# Substitutions in an antibody Fv against ComE

The target was competence protein ComE from Betaproteobacteria.

Target sequence: MFKLSWLRRTLIGLSCWVICAAASALDINQANEAELDSLKGMGPALSRHVLKARAEEDFKSWADLLQRVSGMGPGKAKQFSAQGLTVNGQTFPEAREPKHHGQQRP

Starting Fv, numbered sequentially along each chain: VH: QVQLVQSGAEVKKPGASVKVSCKAFGYTDTWYYIHWVRQAPGQGLEWVGWILPYDGDTNYAQKFQGRVTMTRDTSISTAYMELSRLRSDDTAVYYCARRLPGSSHRFIWGQGTMVTVSS VL: DIQMTQSPSSVSASVGDRVTIACRASESVSDYLNWYQQRPGKAPQLLIYAADKLESGVPSRFSGSGSGTDFTLTINSLQPEDFATYYCQQLRGVKWTFGGGTKLEIK

Predicted complex (target, then binder):
Amino acid sequence: MFKLSWLRRTLIGLSCWVICAAASALDINQANEAELDSLKGMGPALSRHVLKARAEEDFKSWADLLQRVSGMGPGKAKQFSAQGLTVNGQTFPEAREPKHHGQQRP
Amino acid sequence: QVQLVQSGAEVKKPGASVKVSCKAFGYTDTWYYIHWVRQAPGQGLEWVGWILPYDGDTNYAQKFQGRVTMTRDTSISTAYMELSRLRSDDTAVYYCARRLPGSSHRFIWGQGTMVTVSS
Amino acid sequence: DIQMTQSPSSVSASVGDRVTIACRASESVSDYLNWYQQRPGKAPQLLIYAADKLESGVPSRFSGSGSGTDFTLTINSLQPEDFATYYCQQLRGVKWTFGGGTKLEIK
Repeated sequence: MFKLSWLRRTLIGLSCWVICAAASALDINQANEAELDSLKGMGPALSRHVLKARAEEDFKSWADLLQRVSGMGPGKAKQFSAQGLTVNGQTFPEAREPKHHGQQRP
Repeated sequence: QVQLVQSGAEVKKPGASVKVSCKAFGYTDTWYYIHWVRQAPGQGLEWVGWILPYDGDTNYAQKFQGRVTMTRDTSISTAYMELSRLRSDDTAVYYCARRLPGSSHRFIWGQGTMVTVSS
Repeated sequence: DIQMTQSPSSVSASVGDRVTIACRASESVSDYLNWYQQRPGKAPQLLIYAADKLESGVPSRFSGSGSGTDFTLTINSLQPEDFATYYCQQLRGVKWTFGGGTKLEIK
């Protein structure tokens, strides 16, 4: 009865939140190889390069990650951050574009 | 969590070799260096080197170049340090250590392995 | 290789005293500096990490300070259980170096 209806509405609201929350479950400094490989766009060469760099020192920031990992550019960083990858709990800083551009899409 | 358990005490004669093992429990990730550190009786701590279990890459302190060999067997989550041409001043406790995930500075340490070199 | 000079090599102090121990690096190690406490017959235990951060469970009477080349461990209001040897460690990059140690003797 009402619990099922509540569950459906919770899931719809949670699917917006779950997209953000499920995307935010993985930190670069704690991820294992299988978790990194689960990210779309993360090939084995890139994940191993990440892990090799992390073996020397954890990443201090997204800027540090991009500097130390060849093949990790801003486009890939944005893509992985949208999938929930964080560096020390932080999402990738987006380029400063007004979010009003998305409002132009009816 | 990860726990590092080392092999038991060894007694060796000068000129022999010793191989110390360091087995990780709860350890599933080969992308963390295993560091080795020794401490002679009454002396300070001395870094010997590291191995990366993923590919077997190593880095040795200059003092040990040519006498130390670090290896691993990832199928049993175990790293090894072998020291050859032993002398009495190699008598020490040998520790392994591994970095904790999500930390740049924090390590877990094995319990230590006493190696005694005497005639 | 980065060399660590630790001083003094030993110190005698009474319960309640304030004790300071210094480490100097031969080149900058930024904040990649740890302090360890080692009690007789025991393995070293992490006390301070990243120059000034207390490891979990370490009493607040311990503090670390410094960056770059000059670092200090301070023990305020010395307790009998603080009888131990203290080591600094630099871990900048892939190679480690330890200070020579400071033996703290309680009078």

All structures and changes in binding described here were computed predictions, and none was checked by experiment.

## The heavy loops and light CDR1

The first mutant was heavy W31S + light Y32K. Heavy W31 had hydrogen-bonded to target E33 and rested against R48, L51 and K52, while light Y32 had hydrogen-bonded to target E57 and K60. The prediction was about level, so the starting design remained the parent sequence. Heavy S31 touched target L51 and bonded to R54. Light K32 paired with target E57 but sat near K60, where repulsion may have offset any gain.

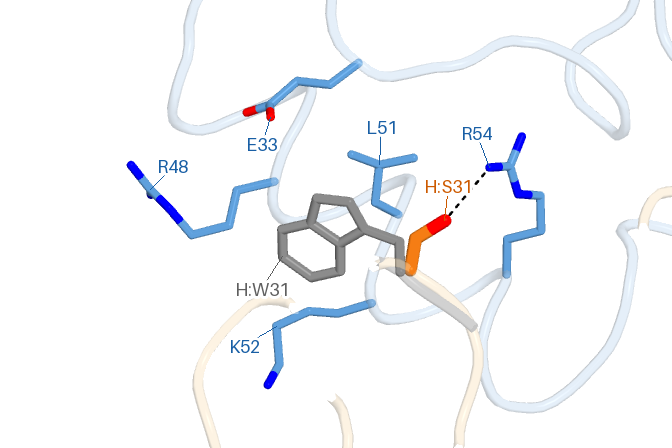
Heavy W31S, with the old side chain in gray, the new in orange, and target E33, R48, L51, K52 and R54 in blue. Each close-up shows one of several predicted models, with close polar atoms joined by dashes; the discussion ignores those that don't recur across predictions.

Next came heavy D57L + G102N + S104R. Heavy D57 had formed a salt bridge with target K52, heavy G102 had bonded backbone to backbone with target N29, and heavy S104 had grazed target E57 and D58. The calculation strongly disfavored this mutant and gave no reliable binding arrangement. Lost charge pairing or a crowded heavy CDR3 could have been responsible.

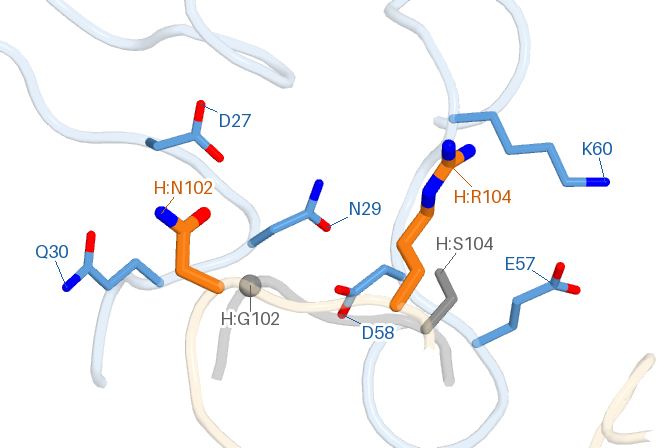
Heavy G102N + S104R with target N29, E57 and D58.

Heavy D55G replaced the other aspartate paired with target K52. It came out far behind in the prediction, and the Fv could not be placed with confidence. This lone substitution suggested that the salt bridge mattered, although glycine may also have loosened the loop.

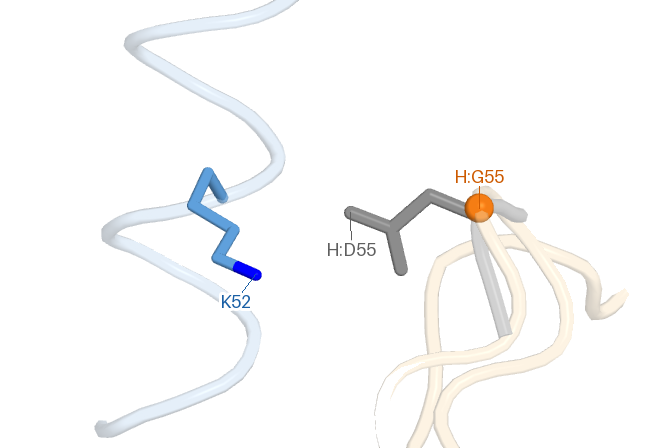
Heavy D55G with target K52.

Heavy Y32R + S104R changed a tyrosine hydrogen-bonded to target R54 and the serine beside target E57 and D58. The modelled interaction got much weaker. Without a dependable structure, neither arginine could be singled out.

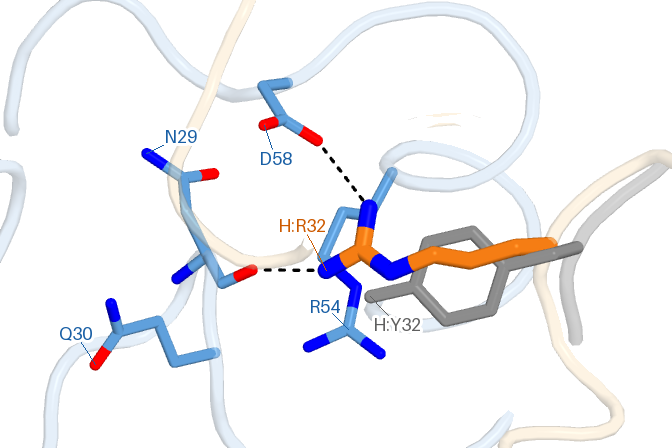
Heavy Y32R with target N29, Q30, R54 and D58.

Heavy W31S + light Y32H + light V94N altered the tryptophan lying along the target helix, the tyrosine at target E57 and K60, and a valine against target E56. This mutant came out far ahead in the prediction and became the parent sequence. Heavy S31 again bonded to target R54, and light H32 only brushed target E57. Light N94 hydrogen-bonded to the backbone and side chain of target E56, which also gained a bond from heavy Y33. Polar partners probably suited that glutamate better than valine had, though the substitutions were not tested separately here.

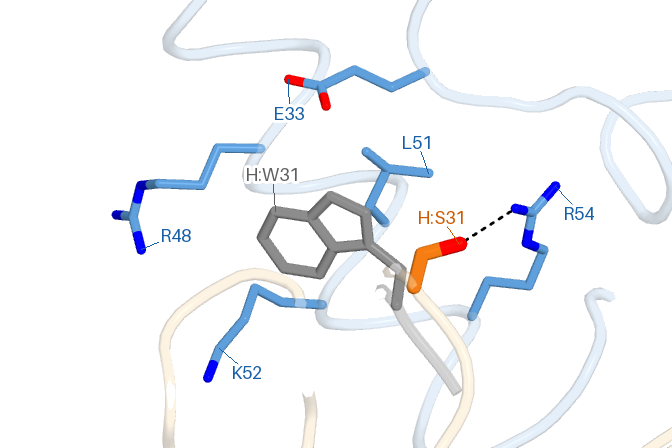
Heavy W31S with target E33, L51 and R54.

## Along the target helix and the N29 loop

In heavy Y32R + Y33F, the first tyrosine had been bonding to the backbone of target N29. The second had lain against target A55 and E56, bonding to the latter. The calculation showed no real preference, and the parent sequence stayed. Heavy R32 kept the backbone bond and paired with target D58, but approached the positive R54. Heavy F33 kept the packing without the hydroxyl's bond, so gains and losses may have cancelled.

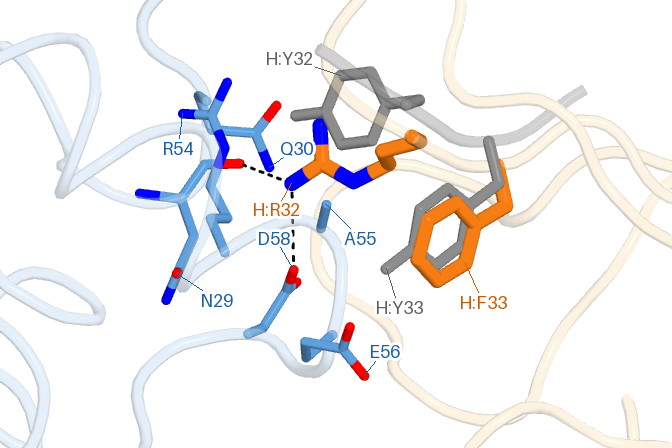
Heavy Y32R + Y33F with target N29, R54, E56 and D58.

Heavy Y54L + light S30D replaced a ring touching target E33, R48, L51 and K52, and a serine with no lasting target contact. The modelled interaction got stronger, and both substitutions were carried forward. Heavy L54 leaned on target R48, while light D30 found no stable partner. The contacts did not explain the gain.

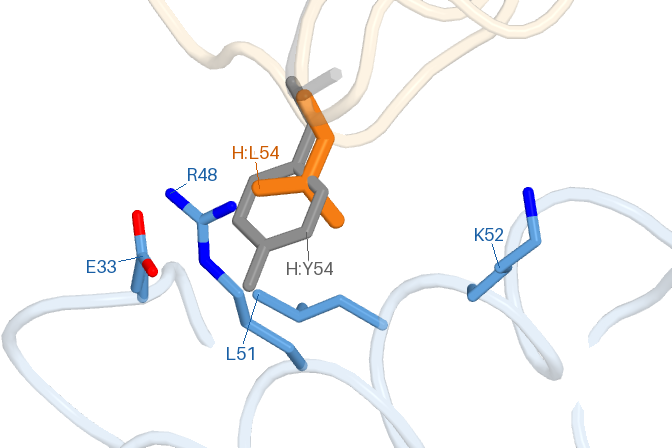
Heavy Y54L with target E33, R48, L51 and K52.

Heavy P101V changed a proline that had scarcely reached target N29. The calculation favored it, and it joined the parent sequence. Heavy V101 packed against target Q30 and heavy D29 met target N32, although heavy G102 lost its backbone bond to target N29. A branched side chain on a less constrained backbone plausibly fitted this target loop better.

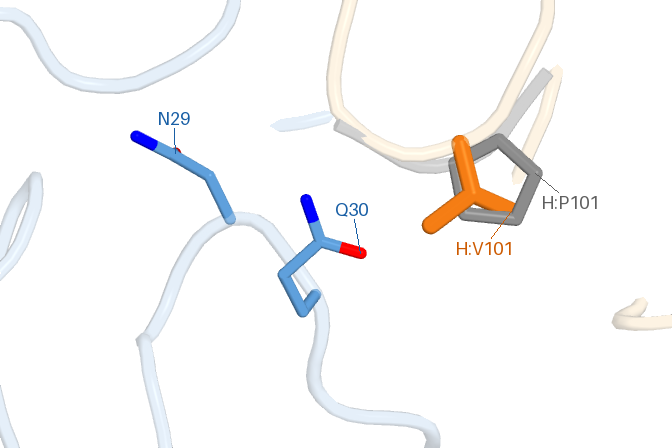
Heavy P101V with target N29 and Q30.

## Around target E56, E57 and D58

Light N94L replaced the amide that bonded to the backbone of target E56. The mutant came out behind in the prediction. Leucine still touched target E56, but that bond disappeared, as did the one from heavy Y33. With both valine and leucine offering only packing, hydrogen bonding appeared to be what this position needed.

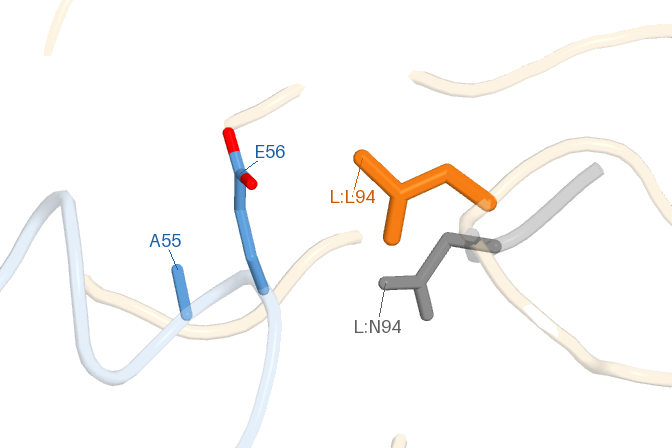
Light N94L with target A55 and E56.

Heavy S31V + V101N + S104L followed. Heavy S31 had contacted target L51 and R54, heavy V101 had rested on target Q30, and heavy S104 had by now bonded to the backbone of target D58. The modelled interaction weakened sharply, leaving no trustworthy structure. Losing the serine hydroxyls or the valine's packing might have contributed.

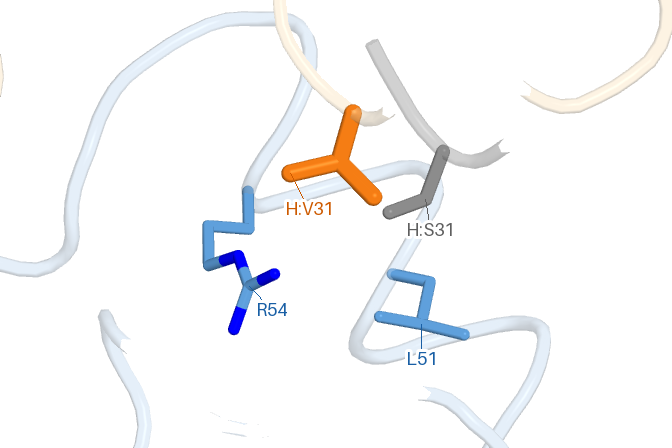
Heavy S31V with target L51 and R54.

Light H32Y restored the original tyrosine where histidine had only skimmed target E57. The prediction hardly moved, and histidine was retained. Tyrosine regained a hydrogen bond to target E57, which apparently added little.

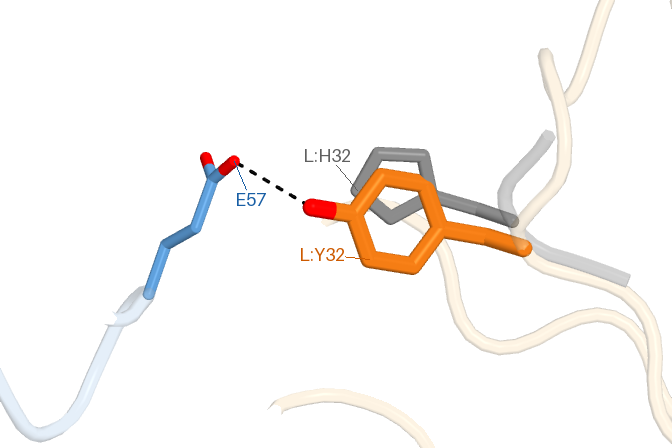
Light H32Y with target E57.

## The heavy loops around target K52 and R54

Heavy D29N + R99D changed an aspartate against target N32 and an arginine that paired with target D58 and bonded to the backbone of R54, close to its positive charge. The mutant was heavily disfavored by the calculation. Heavy N29 still touched target N32, but heavy D99 held no steady contact. Heavy Y32 and G102 gained bonds to the backbone of target N29, yet these did not compensate. Putting a negative charge near target D58 was a plausible cause.

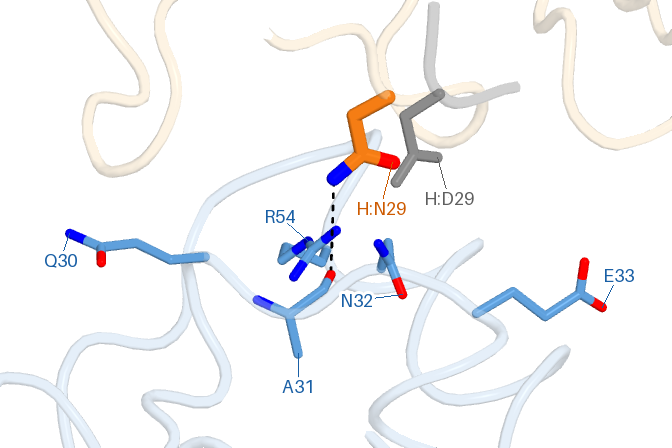
Heavy D29N with target Q30, N32 and E33.

Heavy Y32Q + V101E replaced the tyrosine then bonded to target R54 and the valine on target Q30. The prediction put it far behind the parent sequence. Heavy Q32 barely reached target R54, and heavy E101 disengaged. Heavy D29 also left target N32, while heavy S103 and S104 lost their bonds to target D58, suggesting that the disturbance spread along both loops.

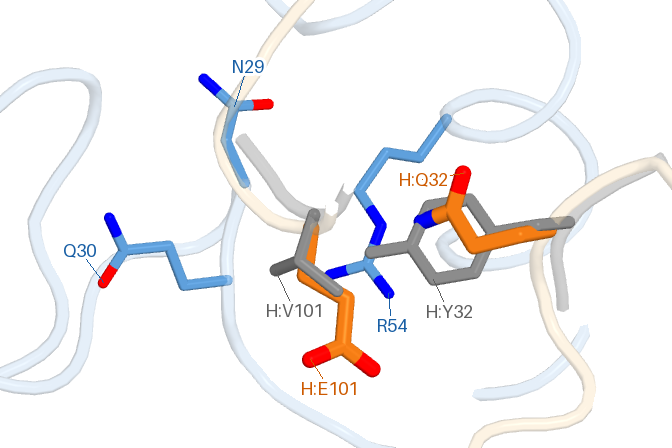
Heavy Y32Q + V101E with target N29, Q30 and R54.

Heavy S31M + D55Q + S104R altered, respectively, the contacts with target L51 and R54, a salt bridge to K52, and a bond to the D58 backbone. The modelled interaction became far weaker, and no credible placement emerged. This echoed the earlier losses involving heavy D55 and S104, without separating their effects from the methionine's.

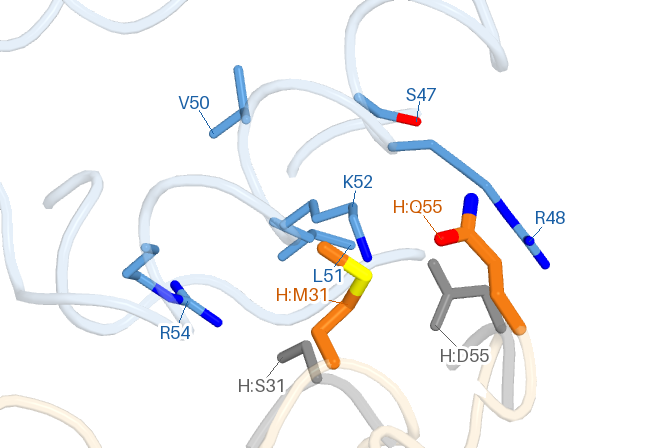
Heavy S31M + D55Q laid onto the parent sequence's pose, with target L51, K52 and R54.

Heavy D55W + R99Q replaced salt-bridge partners of target K52 and D58. It fell far behind in the prediction, with its position on the target uncertain. Glycine, glutamine and tryptophan at heavy position 55 differed widely in size, which pointed to the missing carboxylate as the likely common fault.

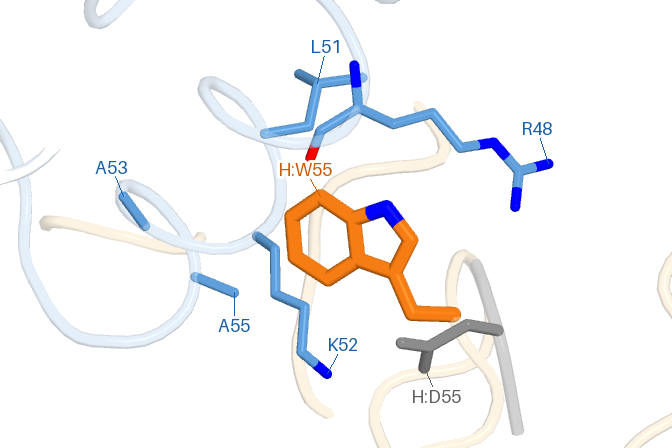
Heavy D55W laid onto the parent sequence's pose, with target R48, L51 and K52.

Heavy S31G + heavy R99S + light G93A changed the serine at target L51 and R54, the arginine at target R54 and D58, and a glycine grazing target E56. The modelled interaction was essentially unchanged, and the parent sequence was kept. Heavy G31 only brushed target L51 and A55, and the other new residues made no lasting contact. However, heavy L54 reached target K52, heavy G102 bonded to target N29, and heavy S104 touched target E57, perhaps compensating. Heavy R99 was therefore replaceable, at least in this combination.

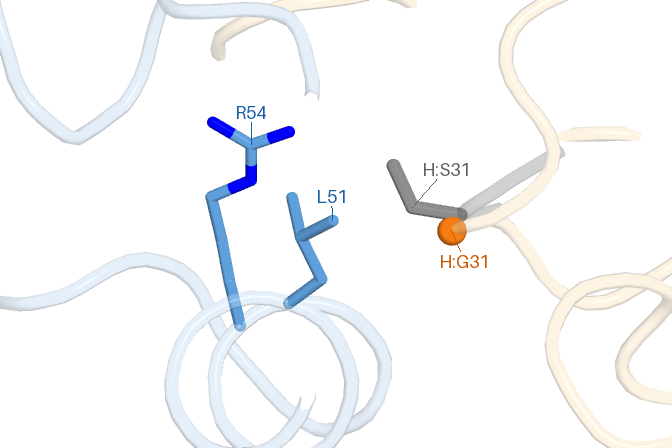
Heavy S31G with target L51 and R54.

## The whole interface

The best design carried heavy W31S + Y54L + P101V and light S30D + Y32H + V94N. It came out far ahead of the start in the prediction, with a confidently modelled interface.

Final Fv: VH: QVQLVQSGAEVKKPGASVKVSCKAFGYTDTSYYIHWVRQAPGQGLEWVGWILPLDGDTNYAQKFQGRVTMTRDTSISTAYMELSRLRSDDTAVYYCARRLVGSSHRFIWGQGTMVTVSS VL: DIQMTQSPSSVSASVGDRVTIACRASESVDDHLNWYQQRPGKAPQLLIYAADKLESGVPSRFSGSGSGTDFTLTINSLQPEDFATYYCQQLRGNKWTFGGGTKLEIK

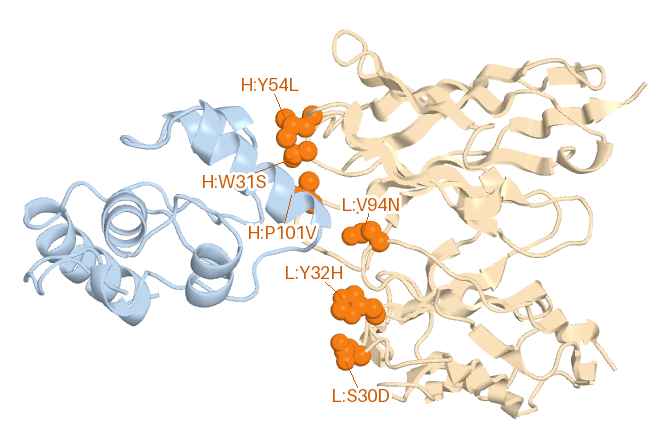
The final complex, with the target in pale blue, the Fv in pale orange and the substituted side chains as orange spheres.

The predictions favored a binder that met the target's charged helix and neighboring loops with polar partners and compact packing groups. Single substitutions gave the clearest evidence: aspartate at heavy 55 for target K52, valine at heavy 101 for target Q30, and a hydrogen-bonding asparagine at light 94 for target E56. Combined substitutions more tentatively supported aspartate at heavy 57, small residues at heavy 31 and 104, and leucine at heavy 54. An aromatic ring at heavy 33 covered target A55 and E56, while light 32 accepted either histidine or tyrosine.

The calculations argued against removing heavy D55 or making light 94 hydrophobic. They also disfavored every mutant with a bulky residue at heavy 104 or an acid at heavy 99 or 101, although those substitutions were never tried alone.